Side-chain substitutions in a minibinder against CutA

The starting design is a 78-residue minibinder that lays two helices against the bacterial cation tolerance protein CutA.

Target sequence: MTDALLVFTTFPEAEGAARLATQLVRDKLAACVNVLPAMQSFYVWQDQETSGSEHLLLIKTRDALYPQLEAAILAAHPYELPEIIATSIHRGLPGYLNWIEASTS

Starting binder sequence: GEEERRKLERELRMVRMQLEFARDNLAHVYYIEEDGKKRGMGDDERFKEVIKEAKEILRERIKALEKEEREVEEALRQ

Backbone model:
Amino acid sequence: MTDALLVFTTFPEAEGAARLATQLVRDKLAACVNVLPAMQSFYVWQDQETSGSEHLLLIKTRDALYPQLEAAILAAHPYELPEIIATSIHRGLPGYLNWIEASTS
Amino acid sequence: GEEERRKLERELRMVRMQLEFARDNLAHVYYIEEDGKKRGMGDDERFKEVIKEAKEILRERIKALEKEEREVEEALRQ
């Protein structure tokens, strides 16, 4: 189970984040999606200092599915440049890692 | 007036930037499709459905943004 992947994306509204999470799990593009409570994001956009309220999504999946997962997020996301970044799950409980693969197969 | 014109010009710049990103995203989905076919995913139903839906949605988003761009351009000509 060395290809487990943790993907991060953000969503401006909780209801939309939950719909995306449900879709990804239903379509077996993710084993599990956590939608976190609202947080503040700070950045510069179009030369303007900007802040906003967003929800972080923690998406557990397999690296082999990343391209399809990314395409699905792009289609569902209200932003034309959404945050979508990923990191490998270096270690995990073997039964949980096996469950990630089984849930996305 | 001049304030309304400046507001419209800001709106136009925003829409044009959104169009640039939306077009880039669609191009990226076509790249994902081509790369997936090289990797043997061409007959995978999940892969095909995700790609098909993403293309359709992104094309419609581009059309909507293009319409918005034309409306702002027309308003600037008034």

All structures and effects described here are computed predictions, and real binding may differ.

On the binder's first helix, M17, Q18 and F21 cover the target patch around W45 and E80, while N25 hydrogen-bonds to the backbone of that glutamate. Further along, binder H28 hydrogen-bonds to target E70, and binder I32 rests on target P67. The second helix crosses the target's Q68, A71, A72 and A75, with the binder arginines R46 and R61 bonding to target backbone on either side. Each step alters the parent sequence, meaning the best binder so far.

The first step is E53N, at a second-helix glutamate with no lasting target contact. Scoring suggests better binding, and the substitution is carried forward. The asparagine only grazes target A75, so the benefit may come from removing a charge at the rim of the interface.

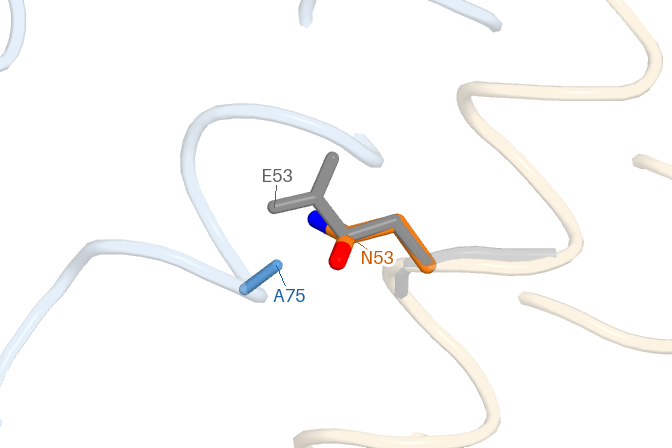
E53N beside target A75, with the old side chain in gray, the new one in orange and target residues in blue. The close-ups each come from a single predicted structure, whose polar contacts are dashed; only those that persist from model to model count as bonds in the text.

M17R replaces a methionine lying against target W45 and Q46. The model expects binding to fall, and methionine stays. The arginine hydrogen-bonds to Q46 and forms a salt bridge with target E80, but these apparently fail to repay the lost packing on the tryptophan ring.

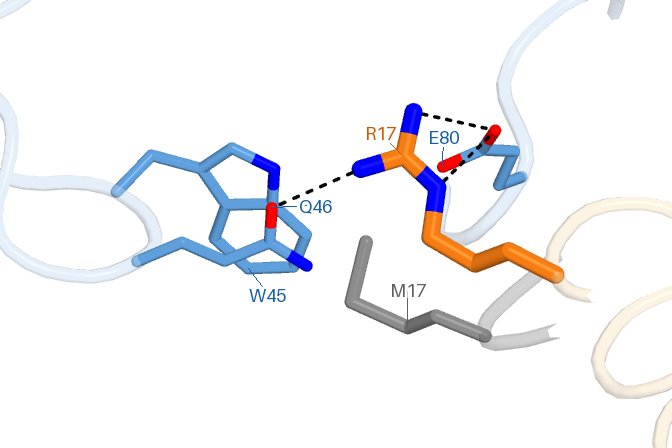
M17R with target W45, Q46 and E80.

N53V exchanges the asparagine that skims target A75 for valine. As modeled, it appears to impair binding severely and is dropped. Valine makes no stable target contact. So small a change in contacts does not explain the loss, though a β-branched, nonpolar residue may suit this helical site poorly.

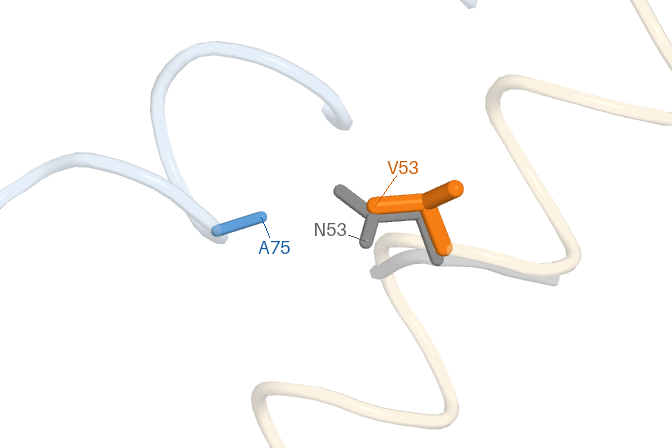
N53V beside target A75.

L58I alters a second-helix leucine in marginal contact with target L74. In silico, it should leave affinity about the same, so leucine is retained. Isoleucine makes an equally faint contact, which suggests that the target hardly senses the difference in branching.

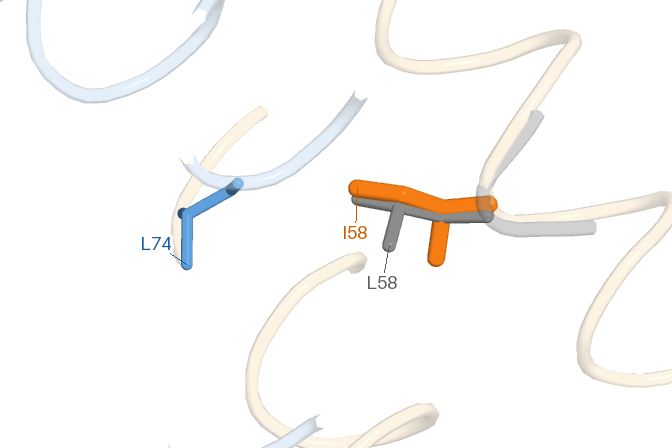
L58I beside target L74.

F47L/V50M changes two second-helix residues that lie on target Q68, the valine also meeting target L29 and A72. Scoring suggests much poorer binding, and neither is kept. Both new residues reach Q68, but methionine trades L29 for target A71. Binder R46 also leaves L29 and shifts a backbone hydrogen bond from target K28 to D27. The longer methionine may disturb this region, although losing the aromatic ring could matter as much.

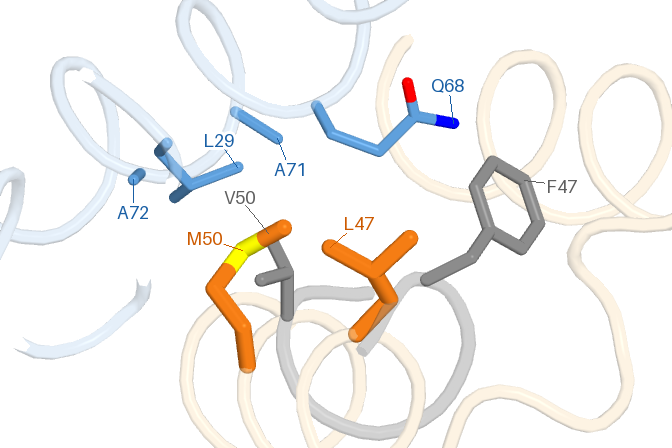
F47L/V50M with target L29, Q68, A71 and A72.

N53H puts histidine in place of the asparagine at the edge of target A75. The model expects binding to hold, and the parent sequence is unchanged. Histidine touches A75 just as lightly. The position seems to prefer a polar, largely uncharged side chain to either glutamate or valine.

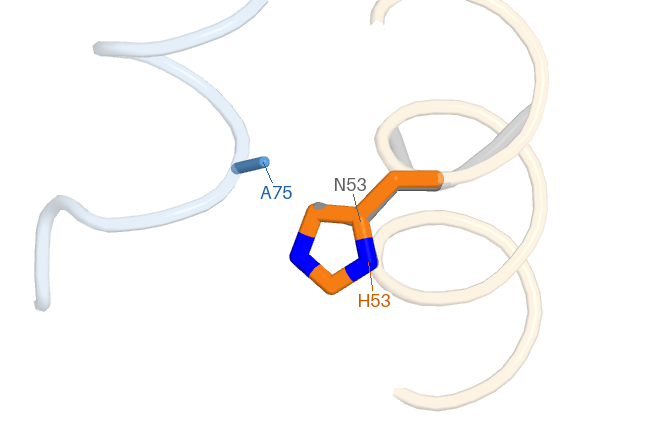
N53H beside target A75.

E34R/R46V replaces a first-helix glutamate that has no regular target partner, along with the arginine that bonds to the backbone of target K28 and T104 and lies against target L29 and L65. The modeled pair appears to impair binding and is set aside. R34 finds no partner either, V46 keeps only L29, and binder A54 loses target A71. The missing backbone bonds are a likely cause, though the substitutions are not tested separately.

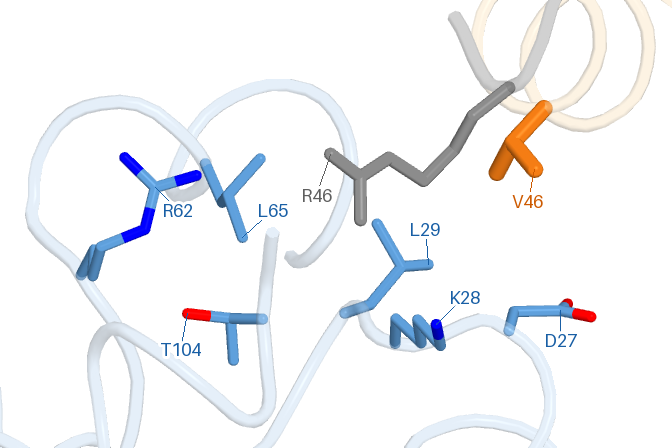
R46V with target K28, L29, L65, T104 and their neighbors.

Q18R/E49R changes a first-helix glutamine resting on target E80 and a second-helix glutamate with no persistent contact. In silico, the pair should raise affinity, and both join the parent sequence. R18 keeps the packing on E80 and adds a salt bridge to it, while R49 pairs with target D27. Matching two acidic sites with positive charges probably explains the gain, but the share of each is unknown.

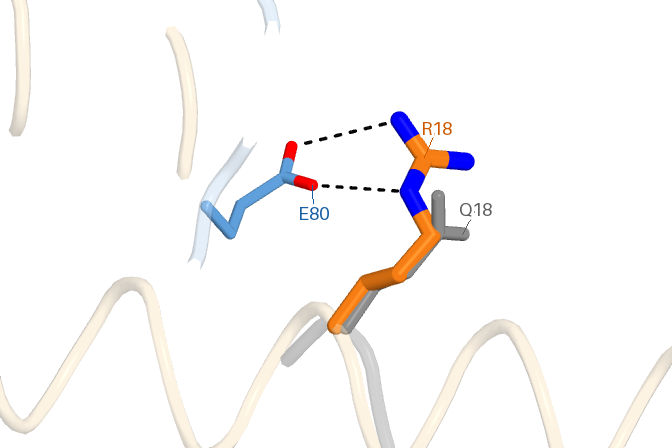
Q18R beside target E80.

R61L removes an arginine that, in this parent, hydrogen-bonds to the backbone of target A75 and H77 and leans on target E80. Scoring suggests far poorer binding, so arginine stays. Leucine preserves only the E80 packing. Its side chain cannot donate hydrogen bonds to backbone carbonyls, which seems to be the main job at this position.

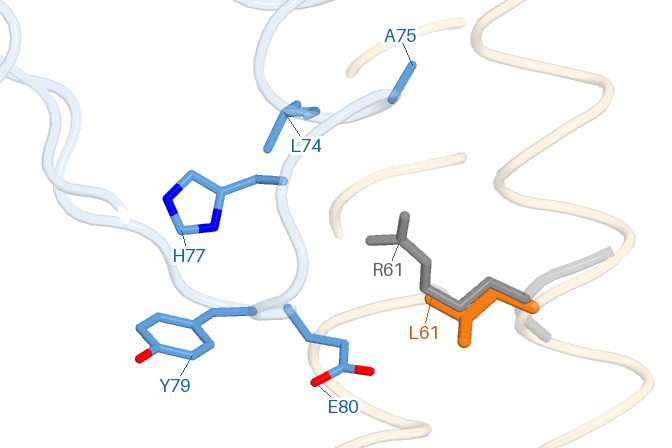
R61L with target L74, A75, H77, Y79 and E80.

N25F replaces the asparagine that sits on target L74 and bonds to the backbone of target E80. The model expects binding to fall sharply, and the variant is discarded. The ring meets target L74 and P82 but makes no hydrogen bond, and binder V50 loses target A72. Extra nonpolar surface appears to be a poor exchange for a compact polar fit.

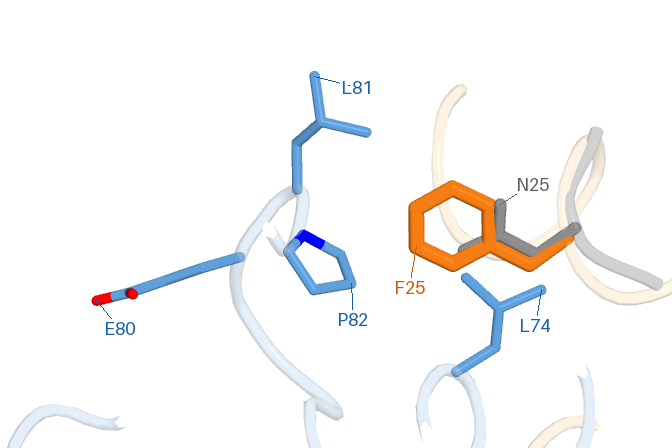
N25F with target L74, E80, L81 and P82.

V50I adds one carbon to the valine nestled among target L29, Q68 and A72. As modeled, it appears to leave binding essentially unaffected, and valine remains. Isoleucine keeps the same partners, although binder R46 loses its contact with L29. The site seems to tolerate modest growth with the same branching.

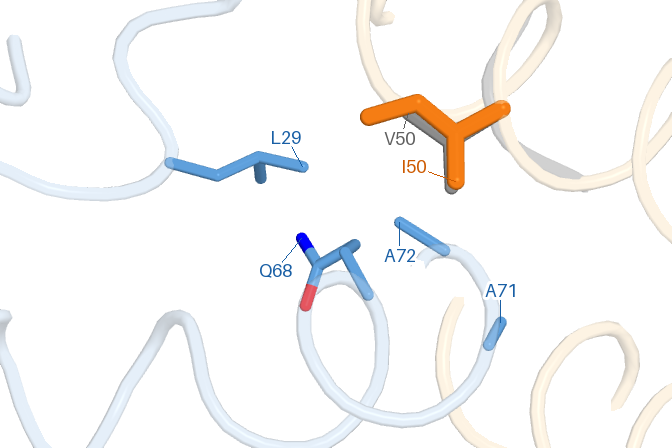
V50I with target L29, Q68, A71 and A72.

M17L exchanges the methionine on target W45 for leucine. In silico, this should not appreciably alter affinity, and methionine is kept. Leucine also lies against the tryptophan. Together with the arginine variant, this suggests that nonpolar contact with the ring matters more than exact shape.

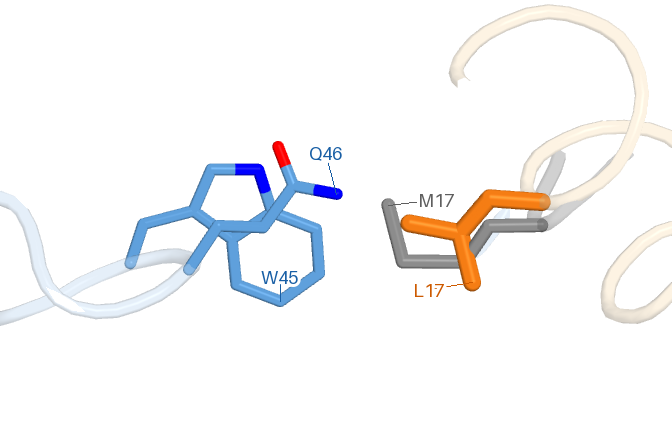
M17L with target W45 and Q46.

V29L/R46Q alters a first-helix valine that brushes target A71 and L74, and the arginine bonded to target K28 and T104. Scoring suggests poorer binding, and the parent sequence stands. The leucine now rests on A71, while the glutamine keeps target L29 and bonds to the backbone of target D27. These contacts may not make up for the arginine's longer reach, though the leucine could also contribute to the loss.

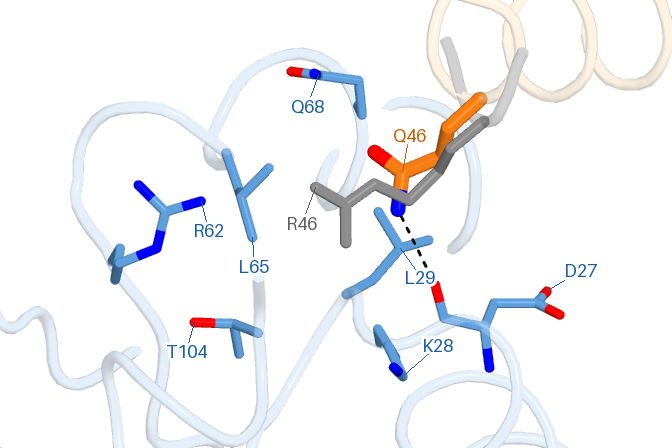
R46Q with target D27, K28, L29, T104 and their neighbors.

N25Y/R46V replaces two residues that bond to target backbone, the asparagine at E80 and the arginine at K28 and T104. The model expects binding to fall steeply, and the pair is dropped. Tyrosine retains a bond to the E80 backbone and adds target P82, while valine touches only target L29. Binder V50, A54 and R61 all lose contacts, hinting that the two substitutions together unsettle the second helix.

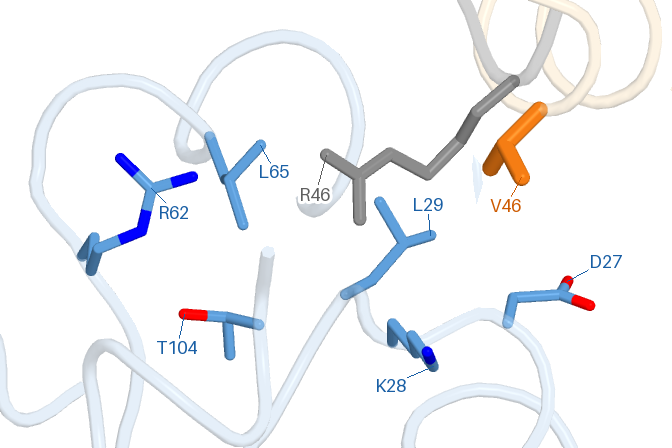
R46V with target K28, L29, L65, T104 and nearby residues.

R46Y/I57V changes the same arginine, spanning target K28 and T104, and a second-helix isoleucine on target A75. The modeled combination appears to impair binding and is not retained. Valine still meets A75, whereas tyrosine lies against target D27 and K28 without the backbone bonds. Their loss is again plausible as the cause, but it is not isolated.

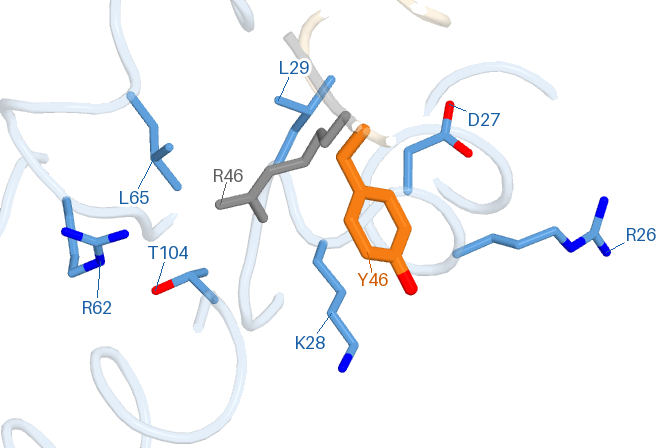
R46Y with target D27, K28, L29, T104 and their neighbors.

R18W replaces the arginine that packs against target E80 and pairs with its charge. In silico, it should lower affinity, so arginine stays. Tryptophan keeps the packing but cannot form the salt bridge, which supports a role for positive charge here.

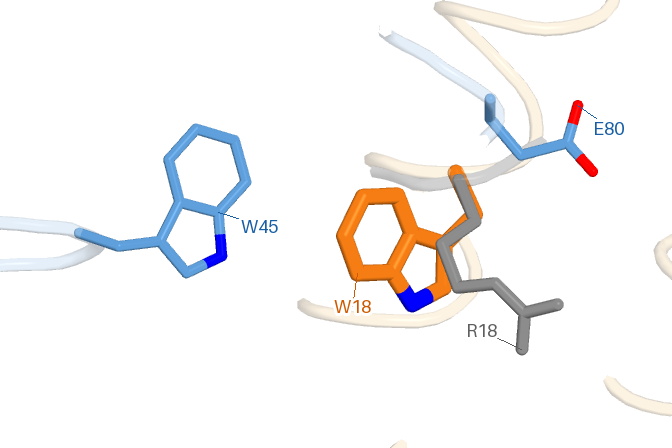
R18W with target W45 and E80.

I57K puts lysine in place of the isoleucine resting on target A75. Scoring suggests better binding, and lysine enters the parent sequence. It still lies on A75, while binder R61 gives up its bond to that residue's backbone and gains a salt bridge with target E80. The benefit may be indirect, with the hydrocarbon stem of lysine preserving the packing as the nearby arginine adjusts.

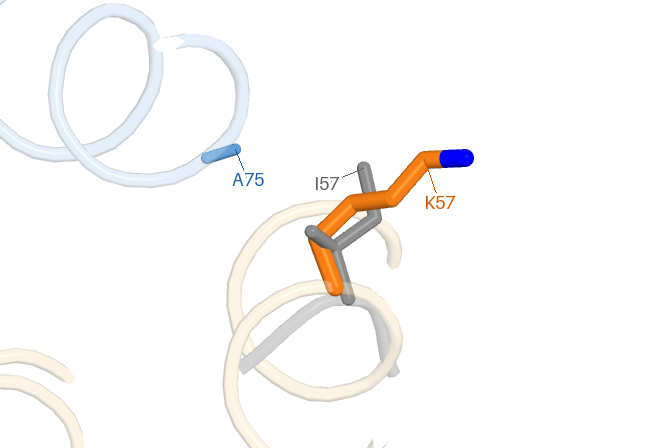
I57K beside target A75.

V50N/A54Q changes two small second-helix residues, the valine on target Q68 and A72 and the alanine on target A71. The model expects binding to fall greatly, and neither is kept. The variant cannot be placed reliably on the target, so its contacts are unknown. Polar amides may be costly to bury against this alanine-rich surface, and glutamine may also be too large.

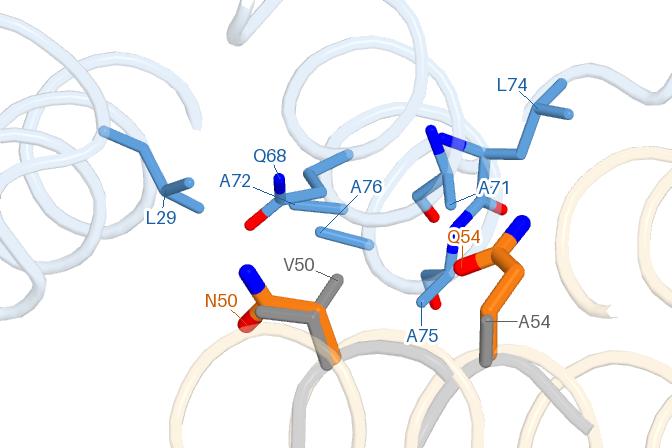
V50N/A54Q laid onto the parent's pose, with target Q68, A71, A72 and their neighbors.

The best design of the series carries Q18R/E49R/E53N/I57K. It is predicted to bind far better than the start, and its interface is modeled with confidence.

Final binder sequence: GEEERRKLERELRMVRMRLEFARDNLAHVYYIEEDGKKRGMGDDERFKRVIKNAKEKLRERIKALEKEEREVEEALRQ

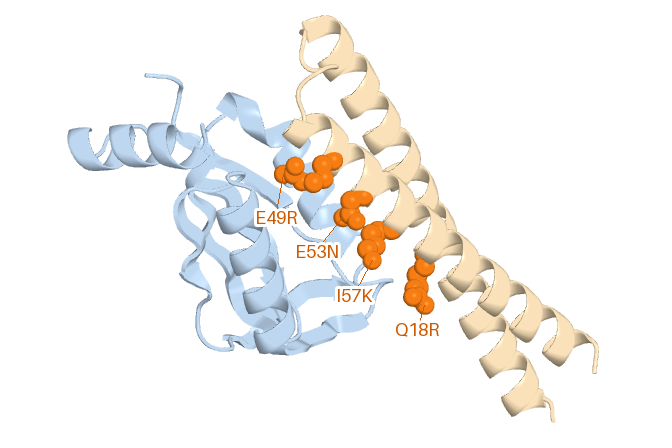
The final complex, with the target in pale blue, the binder in pale orange and side chains that differ from the start as orange spheres.

The predictions favor a binder that hydrogen-bonds to the CutA backbone through asparagine at position 25 and arginines at 61 and 46, although the evidence for 46 comes only from paired substitutions. They favor small nonpolar residues against the target helix, with valine or isoleucine at binder position 50 and probably alanine at 54, and methionine or leucine at 17 against target W45. Binder F21, H28 and I32 also line the interface but are not varied.

Around this core, the preferred binder residues are arginines at 18 and 49, facing target E80 and D27, lysine at 57, and asparagine or histidine at 53. The predictions argue against aromatic rings at 25, leucine at 61, arginine at 17, tryptophan at 18, valine at 53, and polar amides placed together at 50 and 54.